# Tuning a nanobody against a PA14 domain-containing protein

The target is a PA14 domain-containing protein from Albimonas.

Target sequence: MRRQVAAALLALGAVWASGAWTEAAAEVLTRADPQPEGLKPGLEVRYVYPPDVRFLNQIDGLKGNAQLGEPLVGFDYPDTAPGQKALTSQAAEKVAAYIKGYIHFEKAGKWKVRLQSNDGVRLHIGGVNVYEHDGRHGCMTMGWKDEYEVPEPGWYELEATWFQRLSTSCLLMEWAGPGEDFDWTPNEAFGH

Starting nanobody, numbered sequentially along the chain: QVQLQESGGGLVQPGGSLTLSCAASGYDFDLYSSGWFRQAPGKENEGVAAISRSGKSTTYADSVKGRFTISRDNAKDTVYLRMNSLKPEDTAIYYCASWRGNRFSKGTNAYWGQGTQVTVSS

Predicted starting complex, target first:
């Protein structure tokens, strides 16, 4: 009786498991509603300076302590030399940042995004985790995670959490619109 | 070894045309923005034109808009500046540069070429 029941379940499972391949639908970004007006250029950033960050989950509870910094111009911070301050912060090392604002997509369709970061970063756009590269690492990208559907042109909410620990830092963004090659995400695409 | 090498400069009469080329080697050119800068005698270095990694976005100094065209060929690791309707005021040493990210500003780390002379004189 137990082998017959297992055989029947396996036969039904095999039929479903051998079904036709379908590609997963692209996850849809939620357009900001209402659309923001009168945005200032760039992104709002807040900083904390914890002594020993190696992973993003170590700073998720520190956001309430973060102090407002000068806005970022965008994700446009290539590798520093040692001793250069990270992003717009007051320090070259042991910096964590909480970034928020909006990103503007010029056209609907399937978009790819990726970051280059040193050290770890998490990015949400339109309510979706579109990129994450946690841990300590040099200025590099994990590549693009997936295609994401932008249903309409306009502003989409953006949130990022980033940290750097020692020596150098970077934070850059690349995007590719429908049918386009990757380019640096223009600073004009950001507002807060 | 990173190298940017400009070519195509020379002497030309007012109203003439030149095309500058900048051949890149020793780095991943496709990951860099590129641009042209110039320094005239007795003047500071100024940005002339910039182009994004894919070539989709370009910017120009007001003094050259409509006369100069920047382009790039990532298959050849080369950036170009087509200069039309040249004026004596365009006389300068022209430099190409490459940098990561969008902005070129004071403090941007960039790779630089050695420069090529453009002289516009009758």
């Amino acid at each position: 009786m137990r082998r017959q029941v297992a055989a029947a379940l396996l036969a039904l499972g095999a039929v479903w498991a051998s079904g036709a391949w379908t590609e997963a639908a692209a996850e849809v970004l939620t357009r900001a509603d209402p659309q923001p007006e009168g945005l200032k250029p760039g992104l709002e950033v807040r900083y904390v300076y914890p002594p020993d960050v190696r992973f993003l989950n170590q700073i998720d509870g520190l956001k309430g302590n973060a102090q407002l910094g000068e806005p970022l111009v965008g994700f446009d911070y290539p590798d520093t030399a040692p001793g250069q301050k990270a992003l717009t912060s007051q320090a070259a090392e042991k910096v964590a940042a909480y970034i928020k604002g909006y990103i503007h997509f010029e056209k609907a369709g399937k978009w790819k995004v990726r970051l280059q970061s040193n050290d770890g970063v998490r990015l949400h756009i339109g309510g979706v985790n579109v990129y994450e590269h946690d841990g300590r690492h040099g200025c590099m990208t994990m590549g693009w995670k997936d295609e994401y559907e932008v249903p309409e042109p306009g502003w989409y909410e953006l949130e990022a959490t980033w940290f750097q620990r020692l020596s150098t830092s970077c934070l850059l963004m690349e995007w590719a619109g429908p049918g386009e090659d990757f380019d640096w995400t223009p600073n004009e695409a950001f507002g807060h | 070894q990173v190298q940017l090498q400009e070519s195509g400069g020379g002497l030309v009469q007012p109203g003439g045309s030149l095309t500058l080329s900048c051949a890149a080697s020793g780095y991943d050119f496709d990951l860099y923005s590129s641009g042209w800068f110039r320094q005239a005698p007795g003047k500071e270095n100024e940005g002339v034109a910039a182009i994004s990694r894919s070539g989709k976005s370009t910017t120009y100094a007001d003094s050259v808009k409509g006369r100069f065209t920047i382009s790039r060929d990532n298959a050849k690791d080369t950036v170009y500046l087509r200069m039309n309707s040249l004026k004596p005021e365009d006389t300068a040493i022209y430099y190409c540069a490459s940098w990561r990210g969008n902005r070129f500003s004071k403090g941007t780390n960039a790779y630089w070429g050695q420069g090529t002379q453009v002289t516009v004189s009758s």

All structures and effects described here are computed predictions, not measurements.

## CDR3 and its neighboring loops

The first trial examines R100A. The binder's R100, in CDR3, hydrogen-bonds to target Q116 and rests against target W184. Predicted binding is diminished. Alanine still touches W184, and the binder's G101 and R103 pick up hydrogen bonds, but the bond to Q116 goes, as does the packing of binder K56 on target E180. Position 100 probably needs a long side chain with a polar tip to reach Q116.

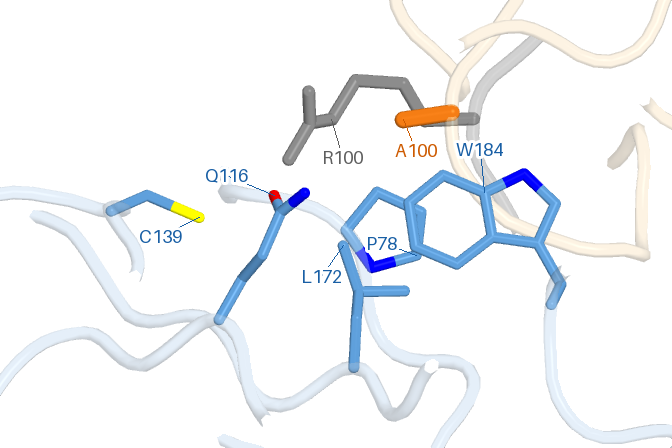
R100A is shown near target Q116, L172 and W184, with the old side chain gray, the new one orange and target residues blue. Each close-up shows one of several predicted models, with close polar atoms joined by dashes; the text follows the consensus of the predictions, so the two can differ.

Next comes L31Y+Y32R+G101L+R103K. In CDR1, L31 and Y32 only graze target W184. In CDR3, G101 lies lightly against target D76, L172 and W184, while R103 packs on V73 and makes a backbone hydrogen bond with D76. This is probably a much worse binder. No reliable bound arrangement emerges, so there are no new contacts to read, and any of the four substitutions could be responsible.

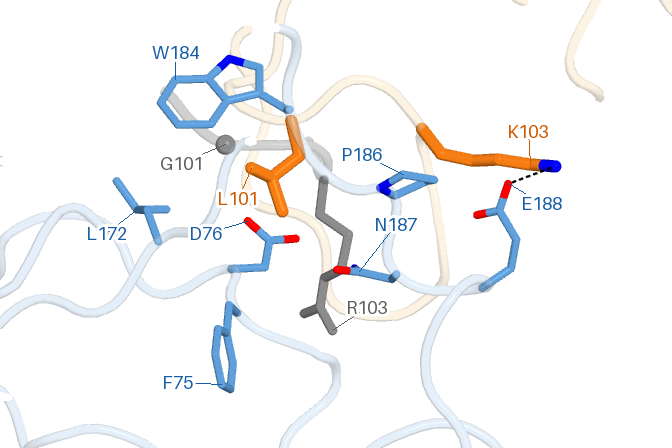
G101L and R103K are shown with target residues including D76, L172 and W184.

The binder is then changed by G101I alone, at the glycine beside target D76, L172 and W184. The predicted result is severe impairment, again without a convincing complex. The likely reason is that a bulky side chain has no room here, or that the loop needs a backbone shape that glycine adopts easily. Either would also fit the leucine in the previous trial.

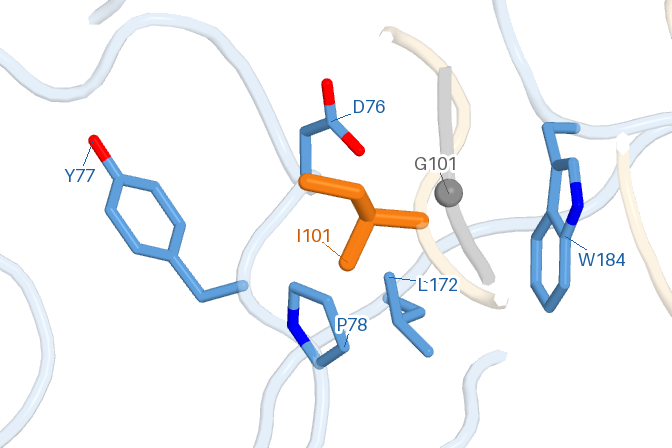
G101I, laid onto the earlier design's pose, is shown near target D76, L172 and W184.

S33A+S52D+R53D+N109S spans all three loops. S33 brushes target W184, N109 brushes D79, and S52 hydrogen-bonds to D183. R53 lies on target D183 and W184, makes a backbone hydrogen bond with D183, and forms a salt bridge with E174 while sitting close to the positive R114. My guess from the prediction is that the combination greatly weakens binding. The model cannot place this variant with confidence. Two new carboxylates near the target's D183 and E174 could well be repelled, though the trial does not separate them from the other changes.

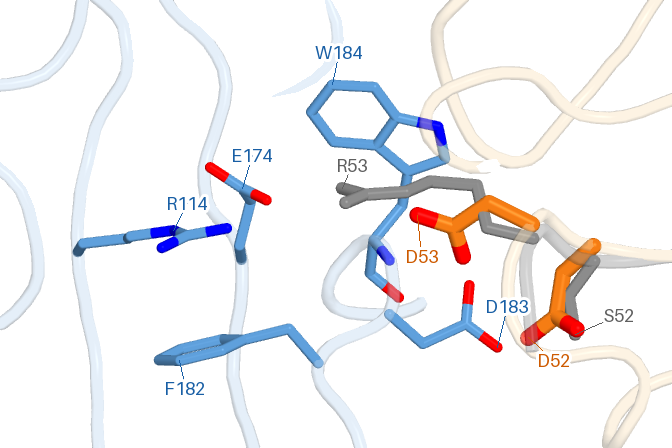
R53D and S52D, laid onto the earlier design's pose, are shown near target R114, E174, D183 and W184.

## CDR1 and the far end of CDR3

L31W enlarges the CDR1 leucine that only skims target W184. For this variant, binding probably stays about the same. The tryptophan comes within reach of target R114, Q116 and E174 as well as W184, but every contact is glancing. There seems to be room for a large ring, with little to grip it.

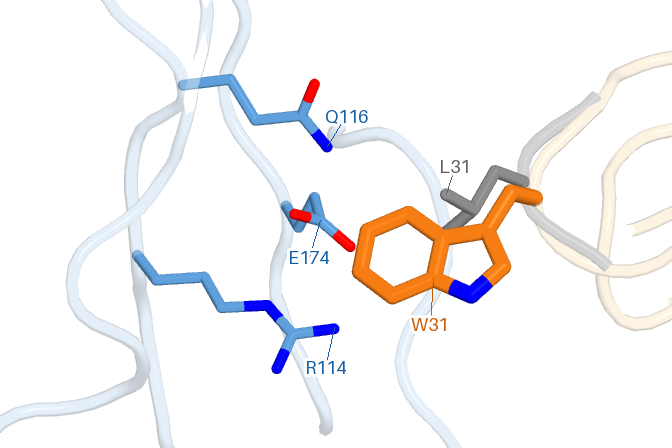
L31W is shown beside target R114, Q116 and E174.

The following trial examines T108P, at a CDR3 threonine with no consistent target contact. Predicted binding is enhanced, and this variant becomes the current lead. The proline makes only faint contact with target D79, which hardly explains the gain. Proline restricts the backbone, so it may hold CDR3 in a shape suited to the target.

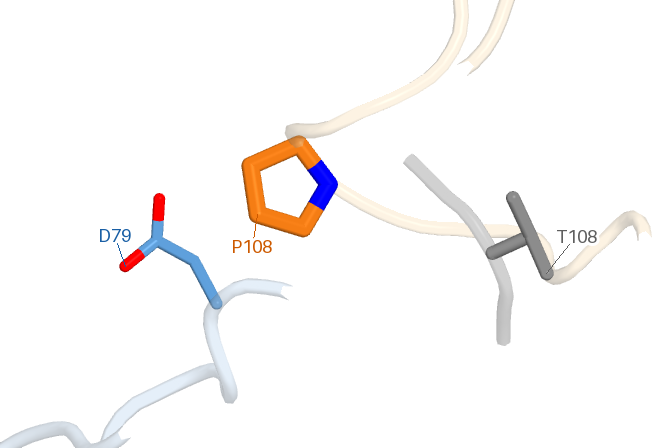
T108P is shown near target D79, with the old binder laid onto the new pose.

## Around target D183 and D76

S54Y replaces a CDR2 serine that sits against target D183 and hydrogen-bonds to it through both backbone and side chain. This is probably a worse binder than the current lead. Tyrosine keeps the backbone bond but packs on target D181 instead, and new bonds from binder S33 and G101 to target W184 do not compensate. I suspect the ring is too large to sit snugly against D183.

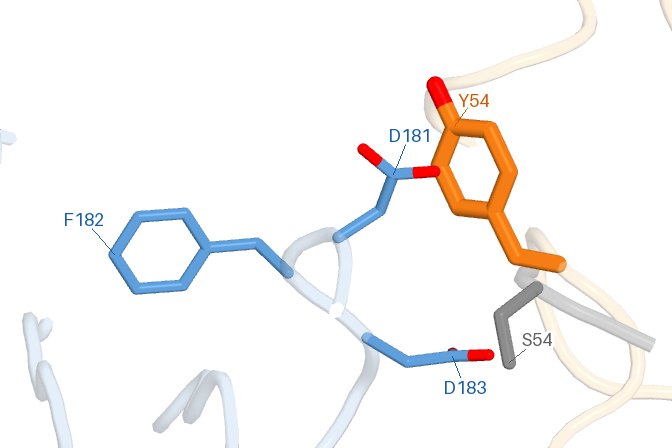
S54Y is shown with target D181, F182 and D183.

The binder is next changed by R103M, removing the CDR3 arginine that lies on target V73 and shares a backbone hydrogen bond with D76. The expected consequence is impaired binding. Methionine retains that bond and packs on D76, but leaves V73. The neighboring binder residue N102 also loses its packing on target D76 and its hydrogen bond to N187. Arginine's reach and its positive charge near an aspartate may both help seat this stretch of loop.

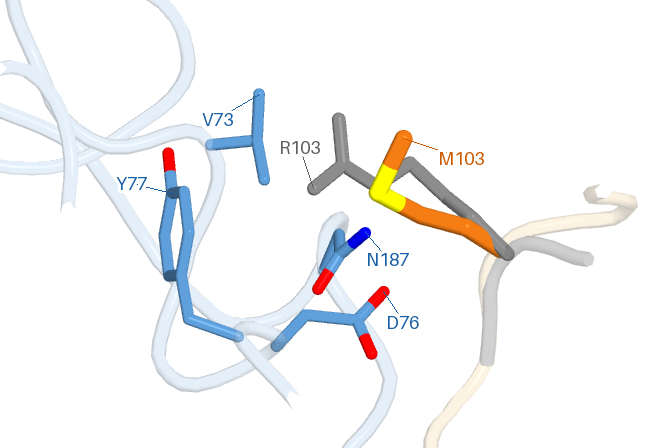
R103M is shown with target V73, D76, Y77 and N187.

G55N adds a side chain to a CDR2 glycine at the fringe of target D183. My reading of the prediction is that binding is essentially unchanged. The asparagine finds no lasting partner. Binder S33 gains a bond to target W184 and R103 settles against D76, while S54 loses its packing on D183. Position 55 probably faces away from the target.

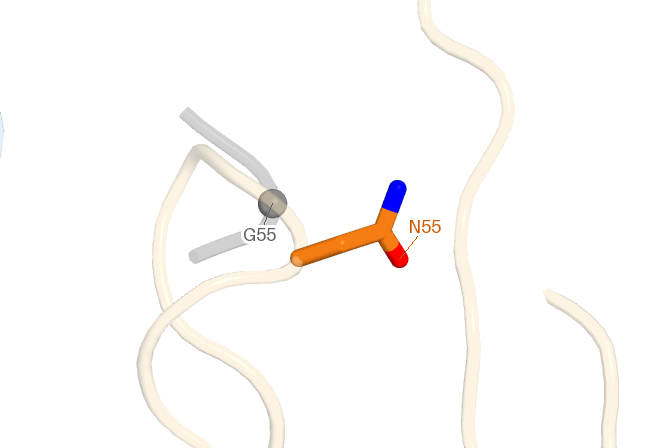
G55N is shown, with no target residue close enough to be drawn.

R53S shortens the CDR2 arginine that contacts target D183 and W184 and pairs with E174, close to R114. For this variant, binding probably improves, and it becomes the current lead with P108 retained. Serine gives up the salt bridge, but it keeps the backbone bond to D183, adds a side-chain bond there, and still touches W184. The binder's S33 and G101 now hydrogen-bond to W184 and N102 packs against it, although N102 releases target N187.

The arginine's salt bridge probably came at the price of repulsion from target R114. A small hydroxyl avoids that cost and suits D183, which the aspartate tried here earlier would not.

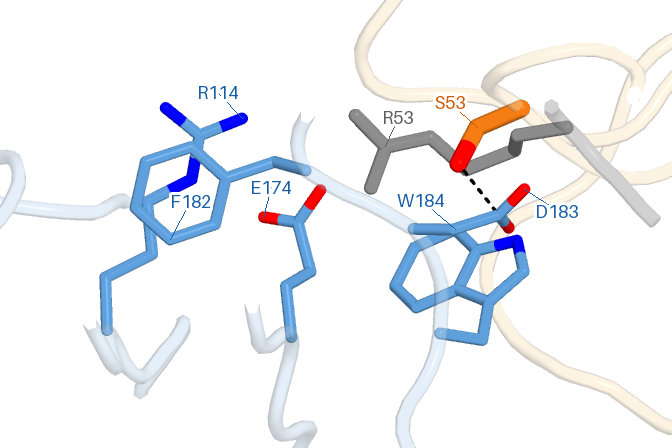
R53S is shown among target R114, E174, D183 and W184.

Now S54A is examined, removing the hydroxyl that binder S54 offers to target D183. Predicted binding is about the same. Alanine preserves the backbone bond and the packing. Binder G55 and K56 add backbone bonds to D183, with K56 also leaning on it, while P108 loses a contact with target A81. Taken with S54Y, this suggests that small size matters more than the hydroxyl, perhaps because the loop's backbone can satisfy the aspartate. The current lead keeps S54.

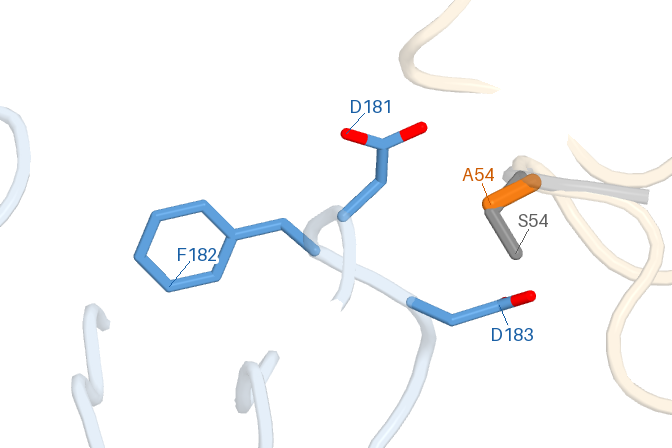
S54A is shown with target D181, F182 and D183.

## Around target W184 and the flanks of the site

In L31W+S33A+N102S+N109Y, two of the replaced residues are peripheral: L31 grazes target R114, Q116, E174 and W184, and N109 grazes P78 and D79. S33, however, hydrogen-bonds to target W184. N102 lies against D76 and W184, with a backbone bond to D76 and a bond to the backbone of T185. This is probably a far worse binder, and no dependable complex is obtained. L31W was tolerated alone in an earlier background, so suspicion falls on the other three, especially the two with hydrogen bonds to lose.

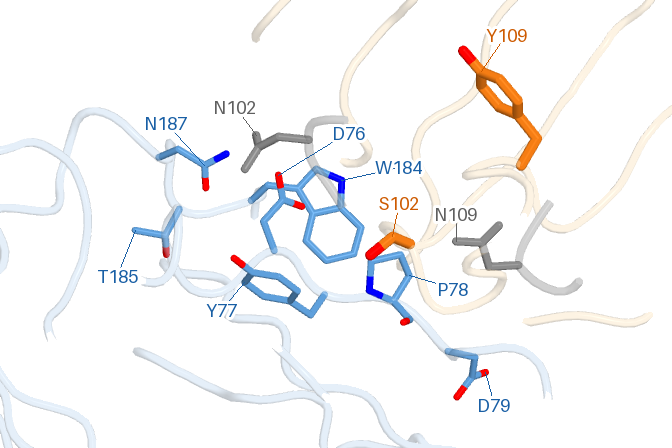
N102S and N109Y, laid onto the earlier design's pose, are shown near target D76, D79, W184 and T185.

The binder is then changed by L31F alone, at that same loosely engaged leucine. No net effect on binding is predicted. The ring packs against target R114 and E174, binder R100 gains a salt bridge with target D79, and R103 gains packing on V73. Meanwhile, G101 loses its bond to target W184 and N102 its packing there, so gains and losses seem to cancel.

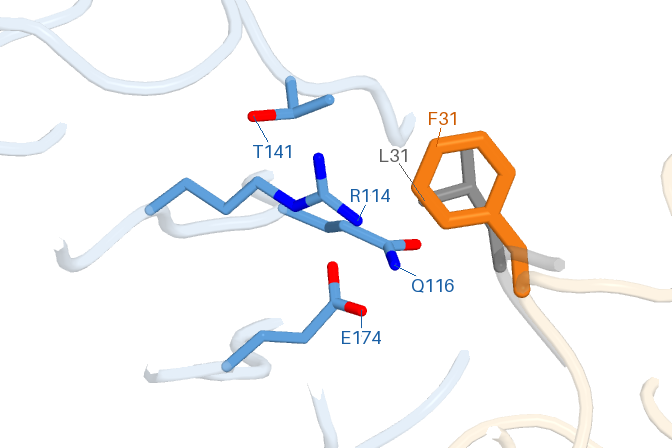
L31F is shown with target R114, Q116, T141 and E174.

D30L+Y32Q+S52P+S53N alters CDR1 and CDR2 together. D30 has no regular partner and Y32 skims target W184. Both serines hydrogen-bond to target D183, and S53 also touches W184. My expectation is that the set sharply weakens binding. L30 and Q32 make no stable contacts, P52 merely rests on D183, and N53 turns to bond with target E174 and W184. Binder S54 loses its backbone bond to D183, while G101 and N102 loosen their hold on W184. Dismantling the bonds around D183 is the most plausible cause, though no single substitution can be blamed.

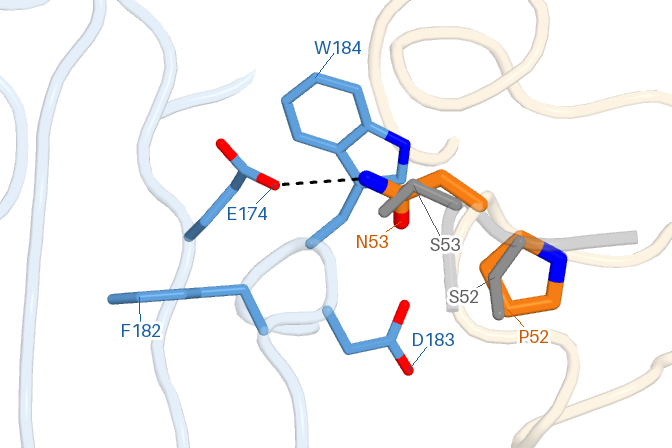
S53N and S52P are shown with target E174, F182, D183 and W184.

D30E+Y32Q+S52N+S105V revisits three of those positions: the unengaged D30, Y32 at the edge of target W184, and S52 bonded to D183. It also replaces S105, a CDR3 serine just touching target P78. For this variant, binding probably deteriorates. E30 and Q32 stay clear of the target, N52 bonds to and packs on D183, and V105 packs on P78. Binder N102 regains target N187 and R103 regains V73, but K56 loses its salt bridge with E180, and G101 and N102 again lose contacts with W184. A larger residue at 52 may shift CDR2, or Y32 may be supporting the loops; the trial cannot distinguish these.

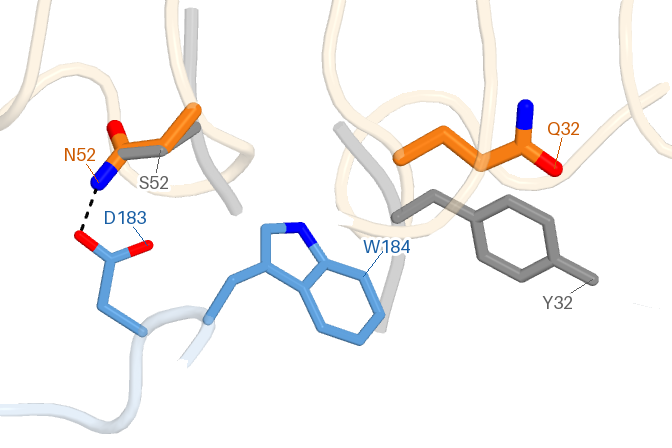
S52N and Y32Q are shown near target D183 and W184.

Next, L31F+S57R+R100K+N109E is examined. L31 and N109 make only their light contacts, near target R114 and D79 respectively, and S57 in CDR2 has no steady partner. R100 bonds to target Q116 and lies along L172 and W184. Predicted binding is enhanced, and all four substitutions join S53 and P108 in the current lead.

R57 forms a salt bridge with target D183, bonds to the backbone of W184 and packs on P186. K100 preserves the arginine's contacts and adds packing on Q116. F31 rests on R114 and E174, while E109 touches D79 despite their shared negative charge. The surrounding shifts repeat earlier ones: binder N102 and R103 gain target N187 and V73, as G101 and N102 lose contacts with W184. Since L31F alone was neutral, R57 is an attractive explanation, but its contribution is not isolated.

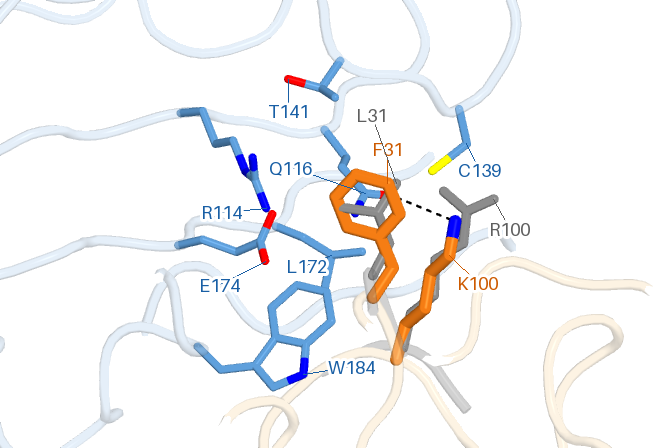
R100K and L31F are shown with target R114, Q116, L172, E174 and W184.

S105V is then tried alone, at the CDR3 serine brushing target P78. This is probably a neutral change, and the current lead keeps its serine. Valine packs against the proline, but this small nonpolar contact apparently adds little. That also makes it an unlikely cause of the decline when it came with D30E+Y32Q+S52N.

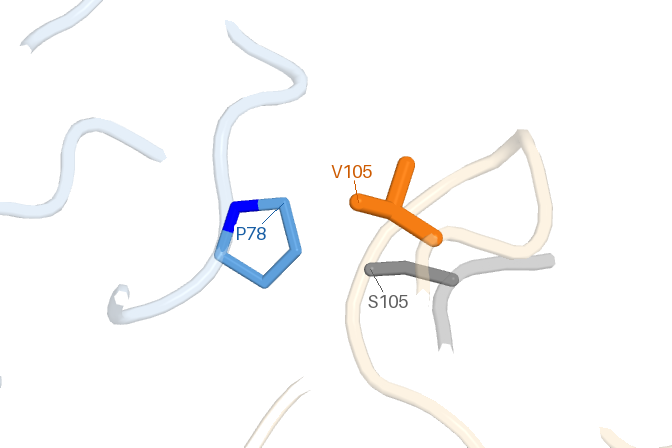
S105V is shown beside target P78.

## The interface as a whole

The best design carries L31F+R53S+S57R+R100K+T108P+N109E. It is predicted to bind far better than the starting nanobody, with a confidently modelled interface.

Final sequence: QVQLQESGGGLVQPGGSLTLSCAASGYDFDFYSSGWFRQAPGKENEGVAAISSSGKRTTYADSVKGRFTISRDNAKDTVYLRMNSLKPEDTAIYYCASWKGNRFSKGPEAYWGQGTQVTVSS

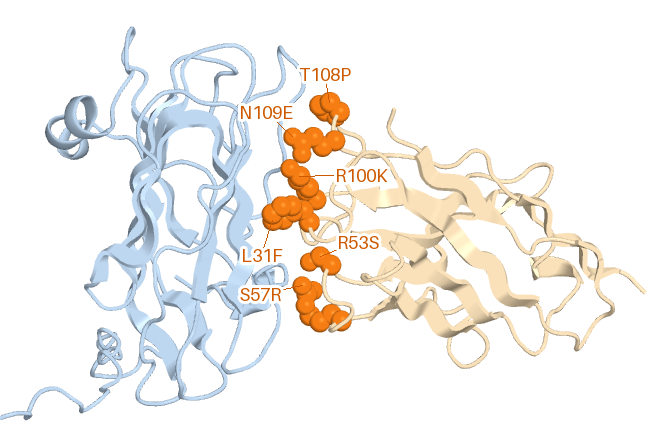
The whole final complex is shown with the target pale blue, the binder pale orange and side chains that differ from the start as orange spheres.

The predictions favor a binder organized around target D183 and W184. In CDR2, that means small hydrogen-bonding residues at 52 and 53 and a small residue at 54, with positive K56 and R57 reaching target E180 and D183. Binder S33 supplies a bond to W184.

In CDR3, they favor a long, basic side chain at 100 to span target W184, L172 and Q116, followed by glycine at 101. N102 bonds to target D76, T185 and N187, and R103 packs on V73 and, in the final model, forms a salt bridge with D76. Proline is preferred at 108, where it ends up against target T80 and A81. Positions 31, 55 and 105 tolerate some change without a clear predicted gain, and E109, beside the acidic target D79, has no demonstrated merit of its own.

The predictions argue against bulk at 101 or 54, trimming 100 to alanine, methionine at 103, and arginine at 53 next to target R114. On the weaker evidence of combined substitutions, they also discourage acidic residues or proline in the serine cluster facing D183, and replacing Y32, S33 or N102.